Reading an antibody interface on a DUF2019 domain protein

What is the target? It is a DUF2019 domain-containing protein from Hyphomicrobiales, and the sequence shown may be only one domain of it: MILSKMPLDKLVDRFEKSCLEQYDASMNFNNSRYNRAFDAMMAVANELRSRPGDQRRSLVSLYDHPNEQVRLKAAIHTLALFSDDAREVLQKLVDDRIFPQSADASGMLRGLDEGTYVPE

Where does the binder sit? The starting design is an antibody Fv, a heavy and a light variable domain, and each chain is numbered sequentially from its first residue: VH: EVQLVESGGDLVKPGGSLKLSCAASGFSISSYSISWVRQTPDKRLEWVATIDSDEDDTYYPDSVKGRFTISRDNAKNTLYLQMSSLKSEDSAMYYCARRSNYGYSTLGYWGQGTLVTVSA VL: DIVMTQSPSSLTVTAGEKVTMSCTSSQSLLDDDTGTDYLTWYQQKPGQPPKVLIYWAKYRFSGVPDRFTGSGSGTDFTLTISSVQAEDLAVYYCQNTLTDPTTFGGGTKLELK

A model of the two together, with the target as the first chain:
């Protein structure tokens, strides 16, 4: 199905599923599978961004997802829209020491603070 | 916290009409897909209507299509189900249910229901 | 419409026993694009509305105890409770969430001896 024709709810489900696939691939040390899931997630994020009003805002509902990879990626992809709320999600991953997502969250927060990463 | 409170259930004669209400709190009804699901006396569950958050598209099964209309009033944060041409098989507890924050096809929040009895 | 068939219609068990219940769909619930089985399990306790347990056949919702496990794919799905507790007494429903209309199974009632 073409992403540009998908309902918003279906796009958010695809984002969630792609993050869960990244998680499973990471736990099984499968880089190829991880990269395909990452590309799928990015395709969905780009489609959401391109929609009127930047529909990445819908990813906020994933901030309380039980899976840490879903929370991490939802926060990252909403930093440009909801900087404070997204940072709080990242900071909680760091505070809870949920490796490896806590390391990714820590690096993201450092990049934001130092200006070496600018969300778009 | 998310709350849904149904009202308007009553005893009606076959062929009659009835309008159910669902008062929502803790979220904006314009931001979420919301459904009506009924539970018949034999405890079977049947989906009867959905209004989604994208352009307010509405969906119905064939059993009620043309007889039931789902709508919402965003200013009152209230969902409605207008029922007409009621039949005895429409007798049920009617629940209002909102989609979950993830796994969007699931119904994560439910009210306590309002009873509709269609009897001569 | 996809017909969802649950069996058995009721179970009576002793606390601590392992319980399995079945849900069968008349058509595959597997979405080939995502590899996702669009099957949801709900628990309904007396006097309460349904509560989500498992989505996409196997993922536990937040707050659902580890003793609940969803498995299966395609047309055949199983909900397993590894050690039944008193609070698990309920009716369990499966739901097709792949196609319109979304449809529910007839339920499996779990009772304690």
């Amino acid at each position: 199905m073409i992403l540009s024709k998908m309902p918003l709810d279906k796009l958010v489900d695809r984002f969630e599923k792609s993050c869960l696939e990244q998680y499973d691939a990471s736990m099984n040390f499968n880089n190829s599978r991880y990269n395909r899931a990452f590309d799928a997630m990015m395709a969905v994020a780009n489609e959401l961004r391109s929609r009127p009003g930047d529909q990445r805002r819908s990813l906020v509902s994933l901030y309380d997802h039980p899976n840490e990879q879903v929370r991490l990626k939802a926060a990252i992809h909403t930093l440009a829209l909801f900087s404070d709320d997204a940072r709080e999600v990242l900071q909680k991953l760091v505070d809870d020491r949920i490796f490896p997502q806590s390391a990714d969250a820590s690096g993201m927060l450092r990049g934001l603070d130092e200006g070496t990463y600018v969300p778009e | 916290e998310v709350q849904l409170v149904e009202s308007g259930g009553d005893l009606v004669k076959p062929g009659g009409s009835l309008k159910l209400s669902c008062a929502a709190s803790g979220f904006s009804i314009s931001s979420y897909s919301i459904s009506w699901v009924r539970q018949t006396p034999d405890k079977r569950l049947e989906w009867v209507a959905t209004i989604d958050s994208d352009e307010d598209d509405t969906y119905y099964p064939d059993s009620v299509k043309g007889r039931f209309t789902i709508s919402r009033d965003n200013a009152k944060n209230t969902l409605y189900l207008q029922m007409s041409s009621l039949k005895s098989e429409d007798s049920a507890m009617y629940y209002c249910a909102r989609r979950s924050n993830y796994g969007y096809s699931t119904l994560g929040y439910w009210g306590q229901g309002t009873l509709v009895t269609v009897s001569a | 419409d996809i017909v969802m068939t649950q069996s058995p219609s009721s179970l009576t068990v002793t606390a601590g026993e392992k319980v399995t219940m079945s849900c069968t769909s008349s058509q595959s619930l597997l979405d080939d694009d995502t590899g996702t089985d669009y099957l949801t399990w709900y628990q309904q306790k007396p006097g309460q509305p349904p509560k989500v347990l498992i989505y996409w056949a196997k993922y536990r919702f937040s707050g659902v105890p580890d003793r609940f496990t969803g498995s299966g794919s395609g047309t055949d799905f199983t909900l397993t409770i590894s050690s039944v507790q008193a609070e698990d007494l309920a009716v369990y429903y499966c739901q097709n969430t792949l196609t319109d209309p979304t449809t529910f199974g007839g339920g499996t009632k779990l009772e304690l001896k």

Its site on the target is built mainly from two helices. One carries Asp9, Val12, Asp13, Arg14, Glu16, Lys17 and Leu20; the other carries Ser61, with His65 and Pro66 in the loop just after it. The surface is therefore rich in charge, with greasy patches between. The heavy chain works through CDR-H3, where Arg99 forms a salt bridge with target Asp9 and Tyr102 and Tyr104 lie against the surface. The light chain adds Asp33, Tyr55 and Trp56, among others. No assay has been run here: the structures, and every effect on binding, are a model's predictions. In each round, mutations are made to the incumbent, the best design so far, and a variant that ranks better takes its place.

Begin with light Tyr55, a framework residue beside CDR-L2 that hydrogen-bonds to target Glu16 and His65. What happens with Y55T? The variant ranks far worse, and the incumbent stays. The model finds no placement of Thr55 that it trusts. Threonine keeps a hydroxyl but is much smaller than tyrosine, so it probably cannot fill the same role.

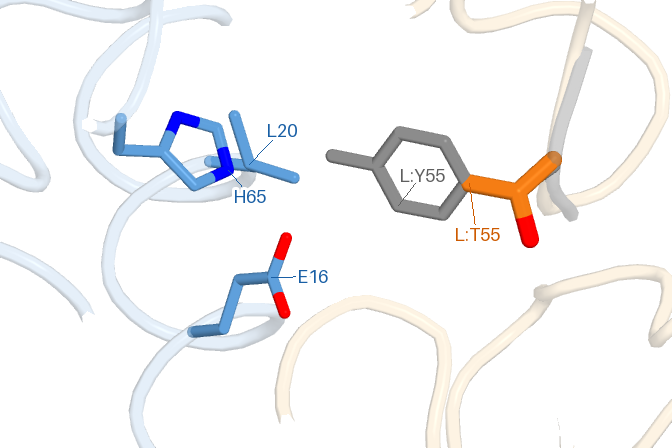
Light Y55T laid onto the earlier design's pose, with the old side chain in gray, the new one in orange, and target Glu16, Leu20 and His65 in blue. Throughout, dashed lines are the polar contacts of just the one model drawn; the text follows the consensus of the predictions, so the two can differ.

Now turn to heavy Arg99 in CDR-H3, the partner of target Asp9 in a salt bridge. What does R99E do there? It is computed to be strongly unfavorable, and the incumbent is kept. No reliable pose emerges for Glu99. The likely reason is charge: the mutation sets a negative side chain where a positive one had faced an aspartate.

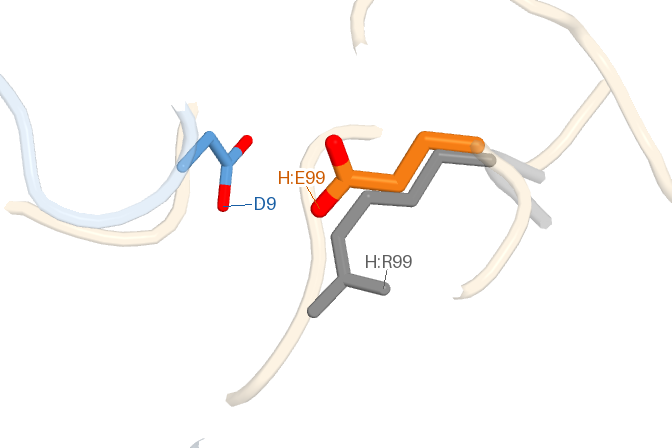
Heavy R99E laid onto the earlier design's pose, with target Asp9.

What if two light-chain positions change together, Y59R in CDR-L2 and L98F in CDR-L3? Tyr59 packs on target Leu20, while Leu98 has no steady contact with the target. The pair ranks better and becomes the incumbent. Arg59 still packs on Leu20, and the backbone of Phe98 now hydrogen-bonds to Lys10. Elsewhere, heavy Ser105 gains hydrogen bonds to Asp13 through both backbone and side chain, and light Asp33 gains one to the backbone of Met1, while light Tyr55 loses its bond to His65. The contacts do not show which mutation deserves the credit.

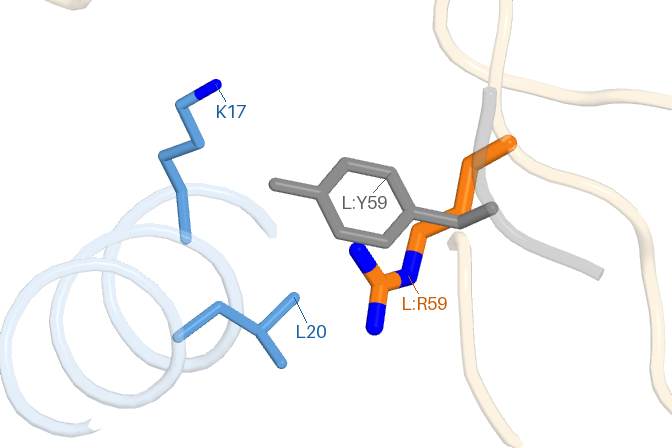
Light Y59R, with target Lys17 and Leu20.

Light Asp100, also in CDR-L3, has no steady target contact. Does D100Y change that? The modelled interface improves, and this variant is carried forward. Tyr100 packs on target Pro7, and on the heavy chain Tyr32 now packs on Ser61 while Ser53 hydrogen-bonds to Gln55. An aromatic ring generally sits well against a proline, which may be why tyrosine suits this spot better than a small charged residue.

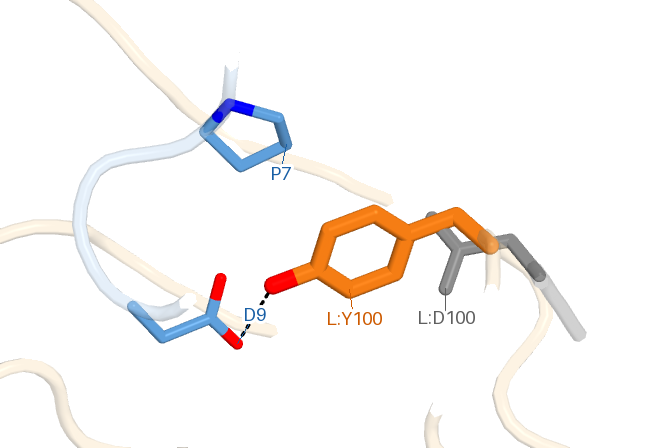
Light D100Y, with target Pro7 and Asp9.

Consider two CDR-H3 tyrosines at once. Heavy Tyr102 packs on target His65 and Pro66; heavy Tyr104 packs on Asp9 and Val12, and its backbone hydrogen-bonds to Asp13. What do Y102E and Y104H do together? The variant ranks far worse, so the incumbent stands. Glu102 keeps only Pro66. His104 packs on Val12 and Ser61, keeps the backbone bond to Asp13 and hydrogen-bonds to Ser61. Around them, heavy Arg99 no longer packs on Asp9, heavy Asn101 loses its backbone bond to Ser61, and light Tyr55 loses its bond to Glu16. Losing aromatic surface may be part of the cause, but this round cannot divide the blame.

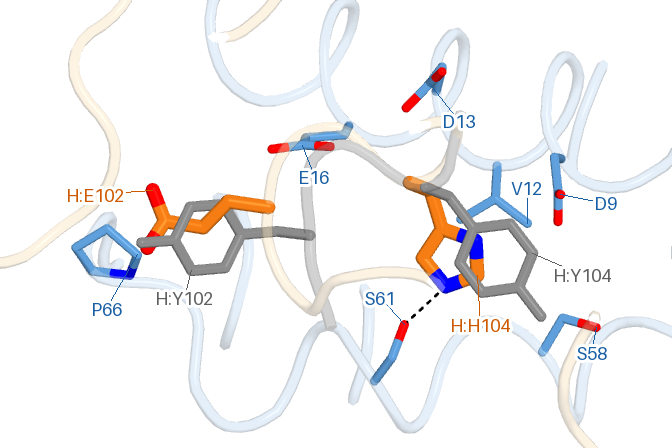
Heavy Y104H and Y102E, with target Asp9, Val12, Asp13, Glu16, Ser58, Ser61 and Pro66.

Heavy Ser31, in CDR-H1, makes only slight contact with target Ser58. Would a large greasy side chain, S31F, find more to hold? It ranks worse, and the incumbent remains. Phe31 does find partners, packing on Arg57 and Phe82, while light Tyr55 stops packing on Glu16. That one loss hardly accounts for the result, so the contacts leave it largely unexplained. More contact at one position need not mean a better predicted interface.

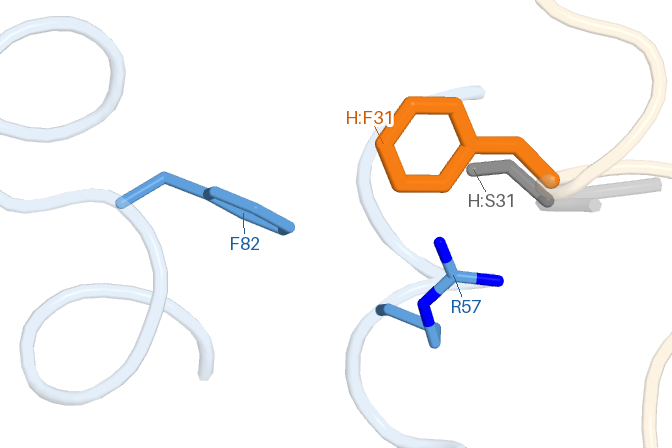
Heavy S31F, with target Arg57 and Phe82.

Heavy Ser105, near the end of CDR-H3, hydrogen-bonds to target Asp13 through both its backbone and its side chain. How does S105K fare beside that aspartate? The modelled interface deteriorates badly, and the mutation is dropped. Lys105 has no pose the model can stand behind. Opposite charge alone evidently does not secure a good prediction; the much longer side chain may simply not fit where a small one did.

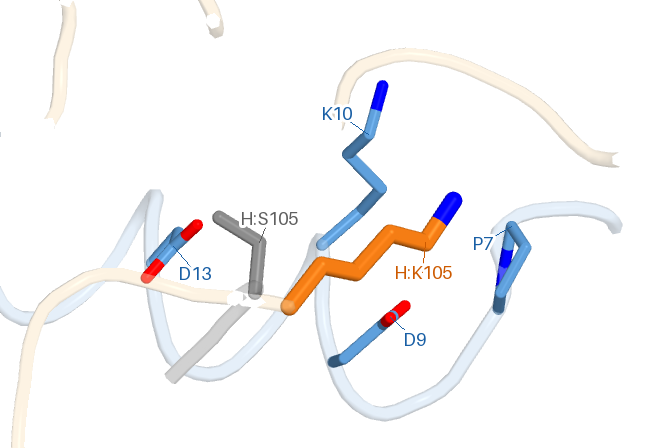
Heavy S105K laid onto the earlier design's pose, with target Pro7, Asp9, Lys10 and Asp13.

Back to heavy Arg99, which both packs on target Asp9 and forms a salt bridge with it. Can an aromatic residue, R99Y, hold the position? It ranks far worse, leaving the incumbent in place. The model offers no dependable position for Tyr99. Tyrosine brings a ring and a hydroxyl but no positive charge to answer Asp9, and that is the probable weakness.

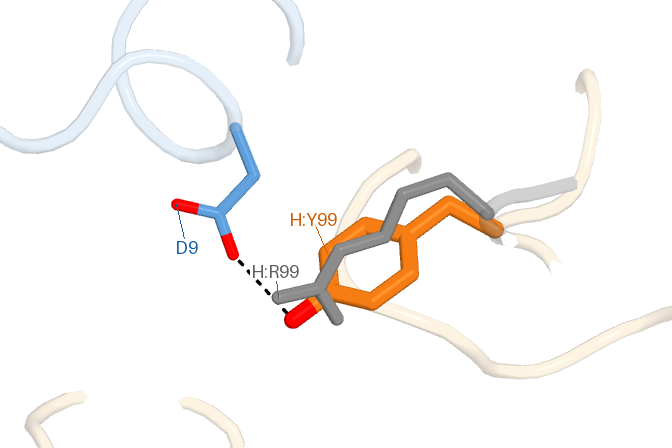
Heavy R99Y, with target Asp9.

Light Tyr38, in CDR-L1, packs on target Lys10 and Asp13. What does the smaller ring of Y38H do? The change is computed to be highly unfavorable, and the incumbent is unchanged. His38 has only faint contact with Lys10 and Asp13, and heavy Arg99 loses both its packing and its salt bridge with Asp9. Histidine's smaller size plausibly explains the weaker local packing.

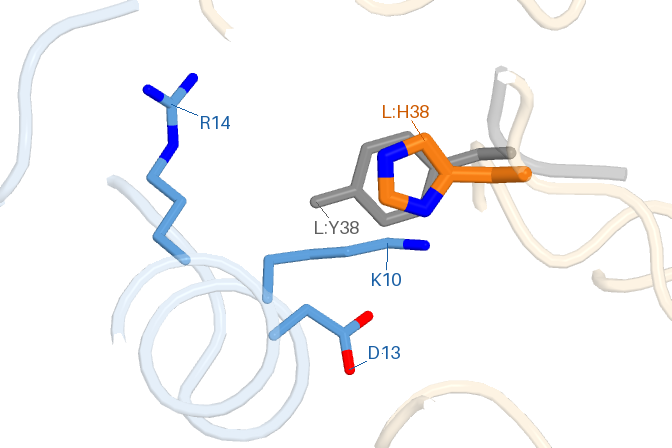
Light Y38H, with target Lys10, Asp13 and Arg14.

Now the gentlest of changes at heavy 105: S105T, which adds one methyl group to a residue bound to target Asp13 by backbone and side chain. Does it matter? It ranks better, and the threonine variant is the new incumbent. Thr105 packs on Lys10, and both hydrogen bonds to Asp13 are gone. Meanwhile heavy Ser33 hydrogen-bonds to Asp9, heavy Asp54 packs on Leu8, and heavy Arg99 gains a hydrogen bond to Ser61 though it no longer packs on Asp9. The added methyl may favor packing while keeping the side chain small.

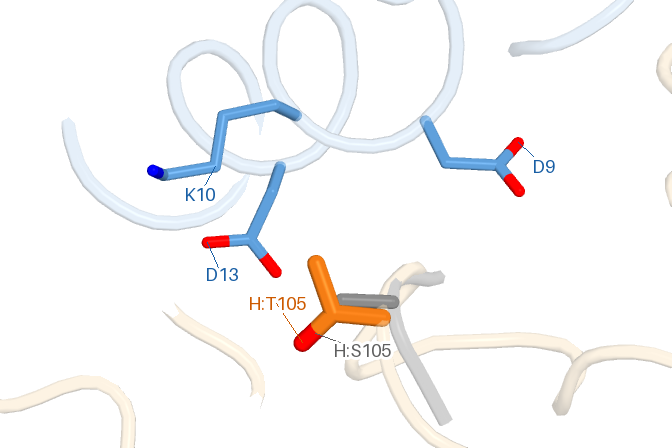
Heavy S105T, with target Asp9, Lys10 and Asp13.

Take heavy Tyr32 in CDR-H1, packed on target Ser61, and heavy Tyr102, packed on His65 and Pro66. What follows from Y32F with Y102D? The pair ranks far worse, and the incumbent holds. Neither new residue receives a confident placement. Y32F removes only a hydroxyl, whereas Y102D replaces a ring with a short acid, so the second looks the more disruptive; still, the two were not tested apart.

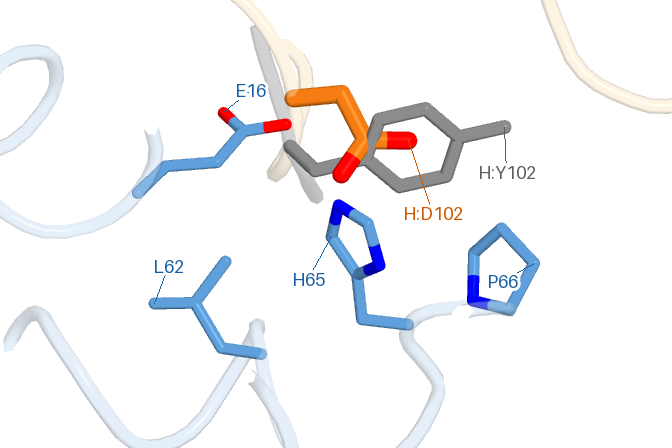
Heavy Y102D laid onto the earlier design's pose, with target Glu16, Leu62, His65 and Pro66.

What does heavy Y102E do by itself, when Tyr102 packs on target His65 and Pro66? It ranks worse, so tyrosine stays. Glu102 touches Pro66 but not His65. The heavy chain also loses the backbone bonds from Ser53 to Arg57 and from Asn101 to Ser61, plus the hydrogen bond from Arg99 to Ser61, despite new packing by Tyr32 on Val60, Asp52 on Leu8 and Arg99 on Asp9. A charged, non-aromatic side chain is probably a poorer match for the proline and histidine.

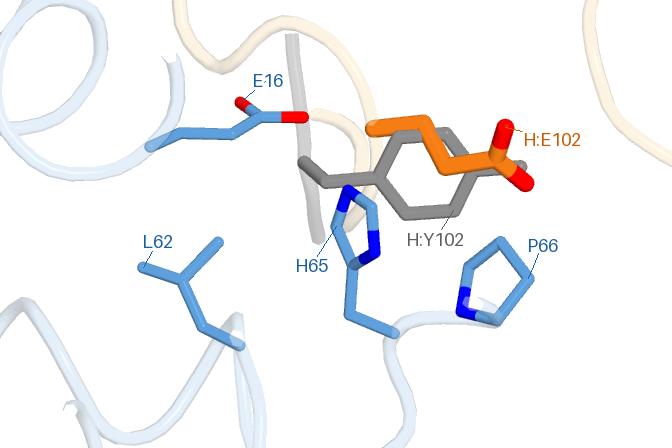
Heavy Y102E, with target Glu16, Leu62, His65 and Pro66.

Heavy Asp52, in CDR-H2, has only marginal contact with target Leu8. Is D52E, one carbon longer with the same charge, a neutral swap? The model says no: it ranks far worse, and the incumbent survives. Glu52 places its negative charge close to Asp9, and repulsion between like charges is the likely cost.

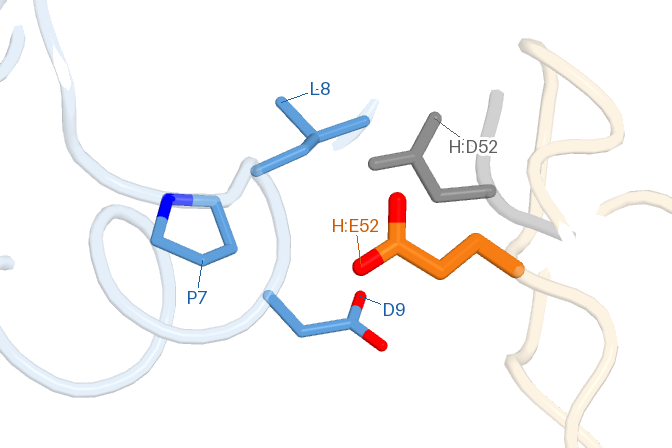
Heavy D52E, with target Pro7, Leu8 and Asp9.

Heavy Arg99 now has a salt bridge with target Asp9, a side-chain hydrogen bond to the backbone of Ser58 and another bond to Ser61. Can R99H stand in? The modelled interface deteriorates sharply, and arginine is retained. His99 gets no trustworthy pose. Histidine is shorter and often uncharged, so it is likely a weak substitute for a residue with so many partners.

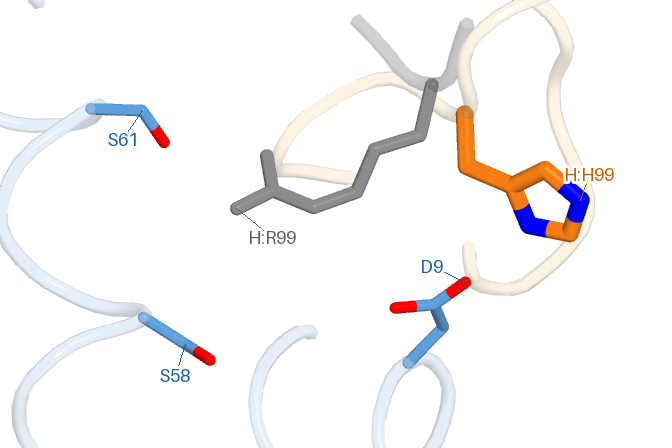
Heavy R99H laid onto the earlier design's pose, with target Asp9, Ser58 and Ser61.

Next to it, heavy Asn101 packs on target Ser61 and hydrogen-bonds to it through its backbone. What does N101T do? It is computed to be very unfavorable, and the incumbent stays. Thr101 only grazes Glu16, Ser61, Leu62 and His65. Heavy Arg99 loses its bond to Ser61, heavy Tyr104 its bond to the backbone of Ser58, and heavy Asp54 its packing on Leu8; new contacts from heavy Thr105 to Asp13 and light Tyr100 to Asp9 do not make up for this. Threonine is smaller and lacks the amide, which may be why it fits less well.

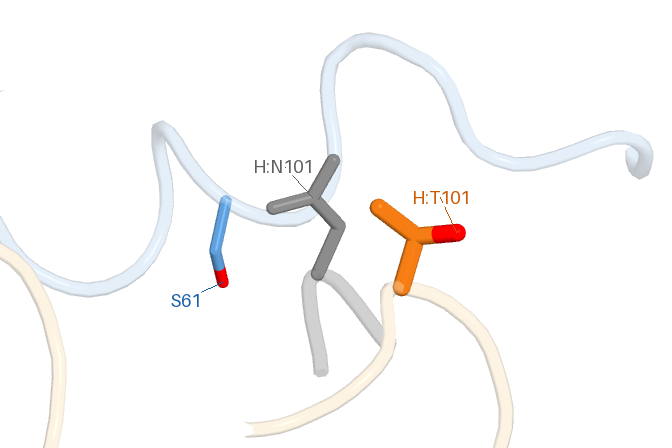
Heavy N101T, with target Ser61.

And if N101T is joined by Y104H? Heavy Asn101 has the Ser61 contacts just described, while heavy Tyr104 packs on target Asp9, Val12, Asp13, Ser58 and Leu62 and hydrogen-bonds to Asp13, Ser58 and Ser61. The double mutant ranks far worse, and the incumbent is kept. Thr101 makes only glancing contacts, and His104 keeps Asp9, Val12 and its bonds to Asp13 and Ser61 but loses the rest. Heavy Thr105 gains packing on Asp9 and bonds to Asp13, yet light Asp33, Tyr38 and Tyr55 each lose a contact. N101T alone already ranks far worse, so the share owed to Y104H, perhaps through its smaller ring, stays open.

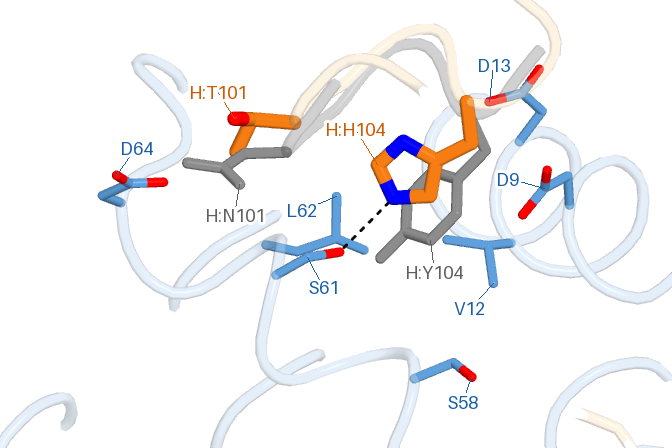
Heavy Y104H and N101T, with target Asp9, Val12, Asp13, Ser58, Ser61, Leu62 and Asp64.

Which design stands at the end? It is the one carrying light Y59R, L98F and D100Y with heavy S105T, and it ranks far better than the start: VH: EVQLVESGGDLVKPGGSLKLSCAASGFSISSYSISWVRQTPDKRLEWVATIDSDEDDTYYPDSVKGRFTISRDNAKNTLYLQMSSLKSEDSAMYYCARRSNYGYTTLGYWGQGTLVTVSA VL: DIVMTQSPSSLTVTAGEKVTMSCTSSQSLLDDDTGTDYLTWYQQKPGQPPKVLIYWAKRRFSGVPDRFTGSGSGTDFTLTISSVQAEDLAVYYCQNTFTYPTTFGGGTKLELK

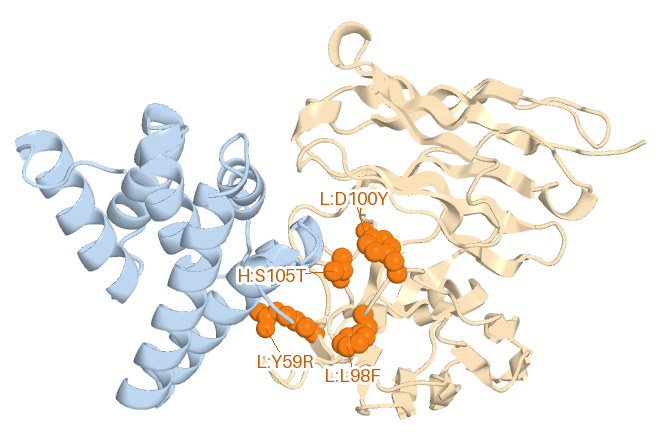
The whole final complex, target in pale blue and binder in pale orange, with the side chains that differ from the start shown as orange spheres.

So what does this target want from a binder? The predictions favor a long, positively charged side chain at heavy 99, facing Asp9: glutamate, tyrosine and histidine all rank far worse there. They favor asparagine at heavy 101, against Ser61, over threonine. At heavy 102 they favor an aromatic tyrosine for His65 and Pro66; glutamate alone ranks worse, and aspartate fails in company with another mutation. Tyrosine at heavy 104 has broad contacts, but histidine was tried only alongside other changes, so its importance is likely rather than shown. On the light chain, Tyr38 and Tyr55 look hard to shrink, and a tyrosine at 100 suits Pro7. Arginine at 59 and phenylalanine at 98 are favored only as a pair. Heavy 105 prefers a small side chain, threonine over serine, and not lysine. What to avoid, on these predictions, is extra negative charge near Asp9, as at heavy 52 or 99, and bulk added at heavy 31 merely to gain contact.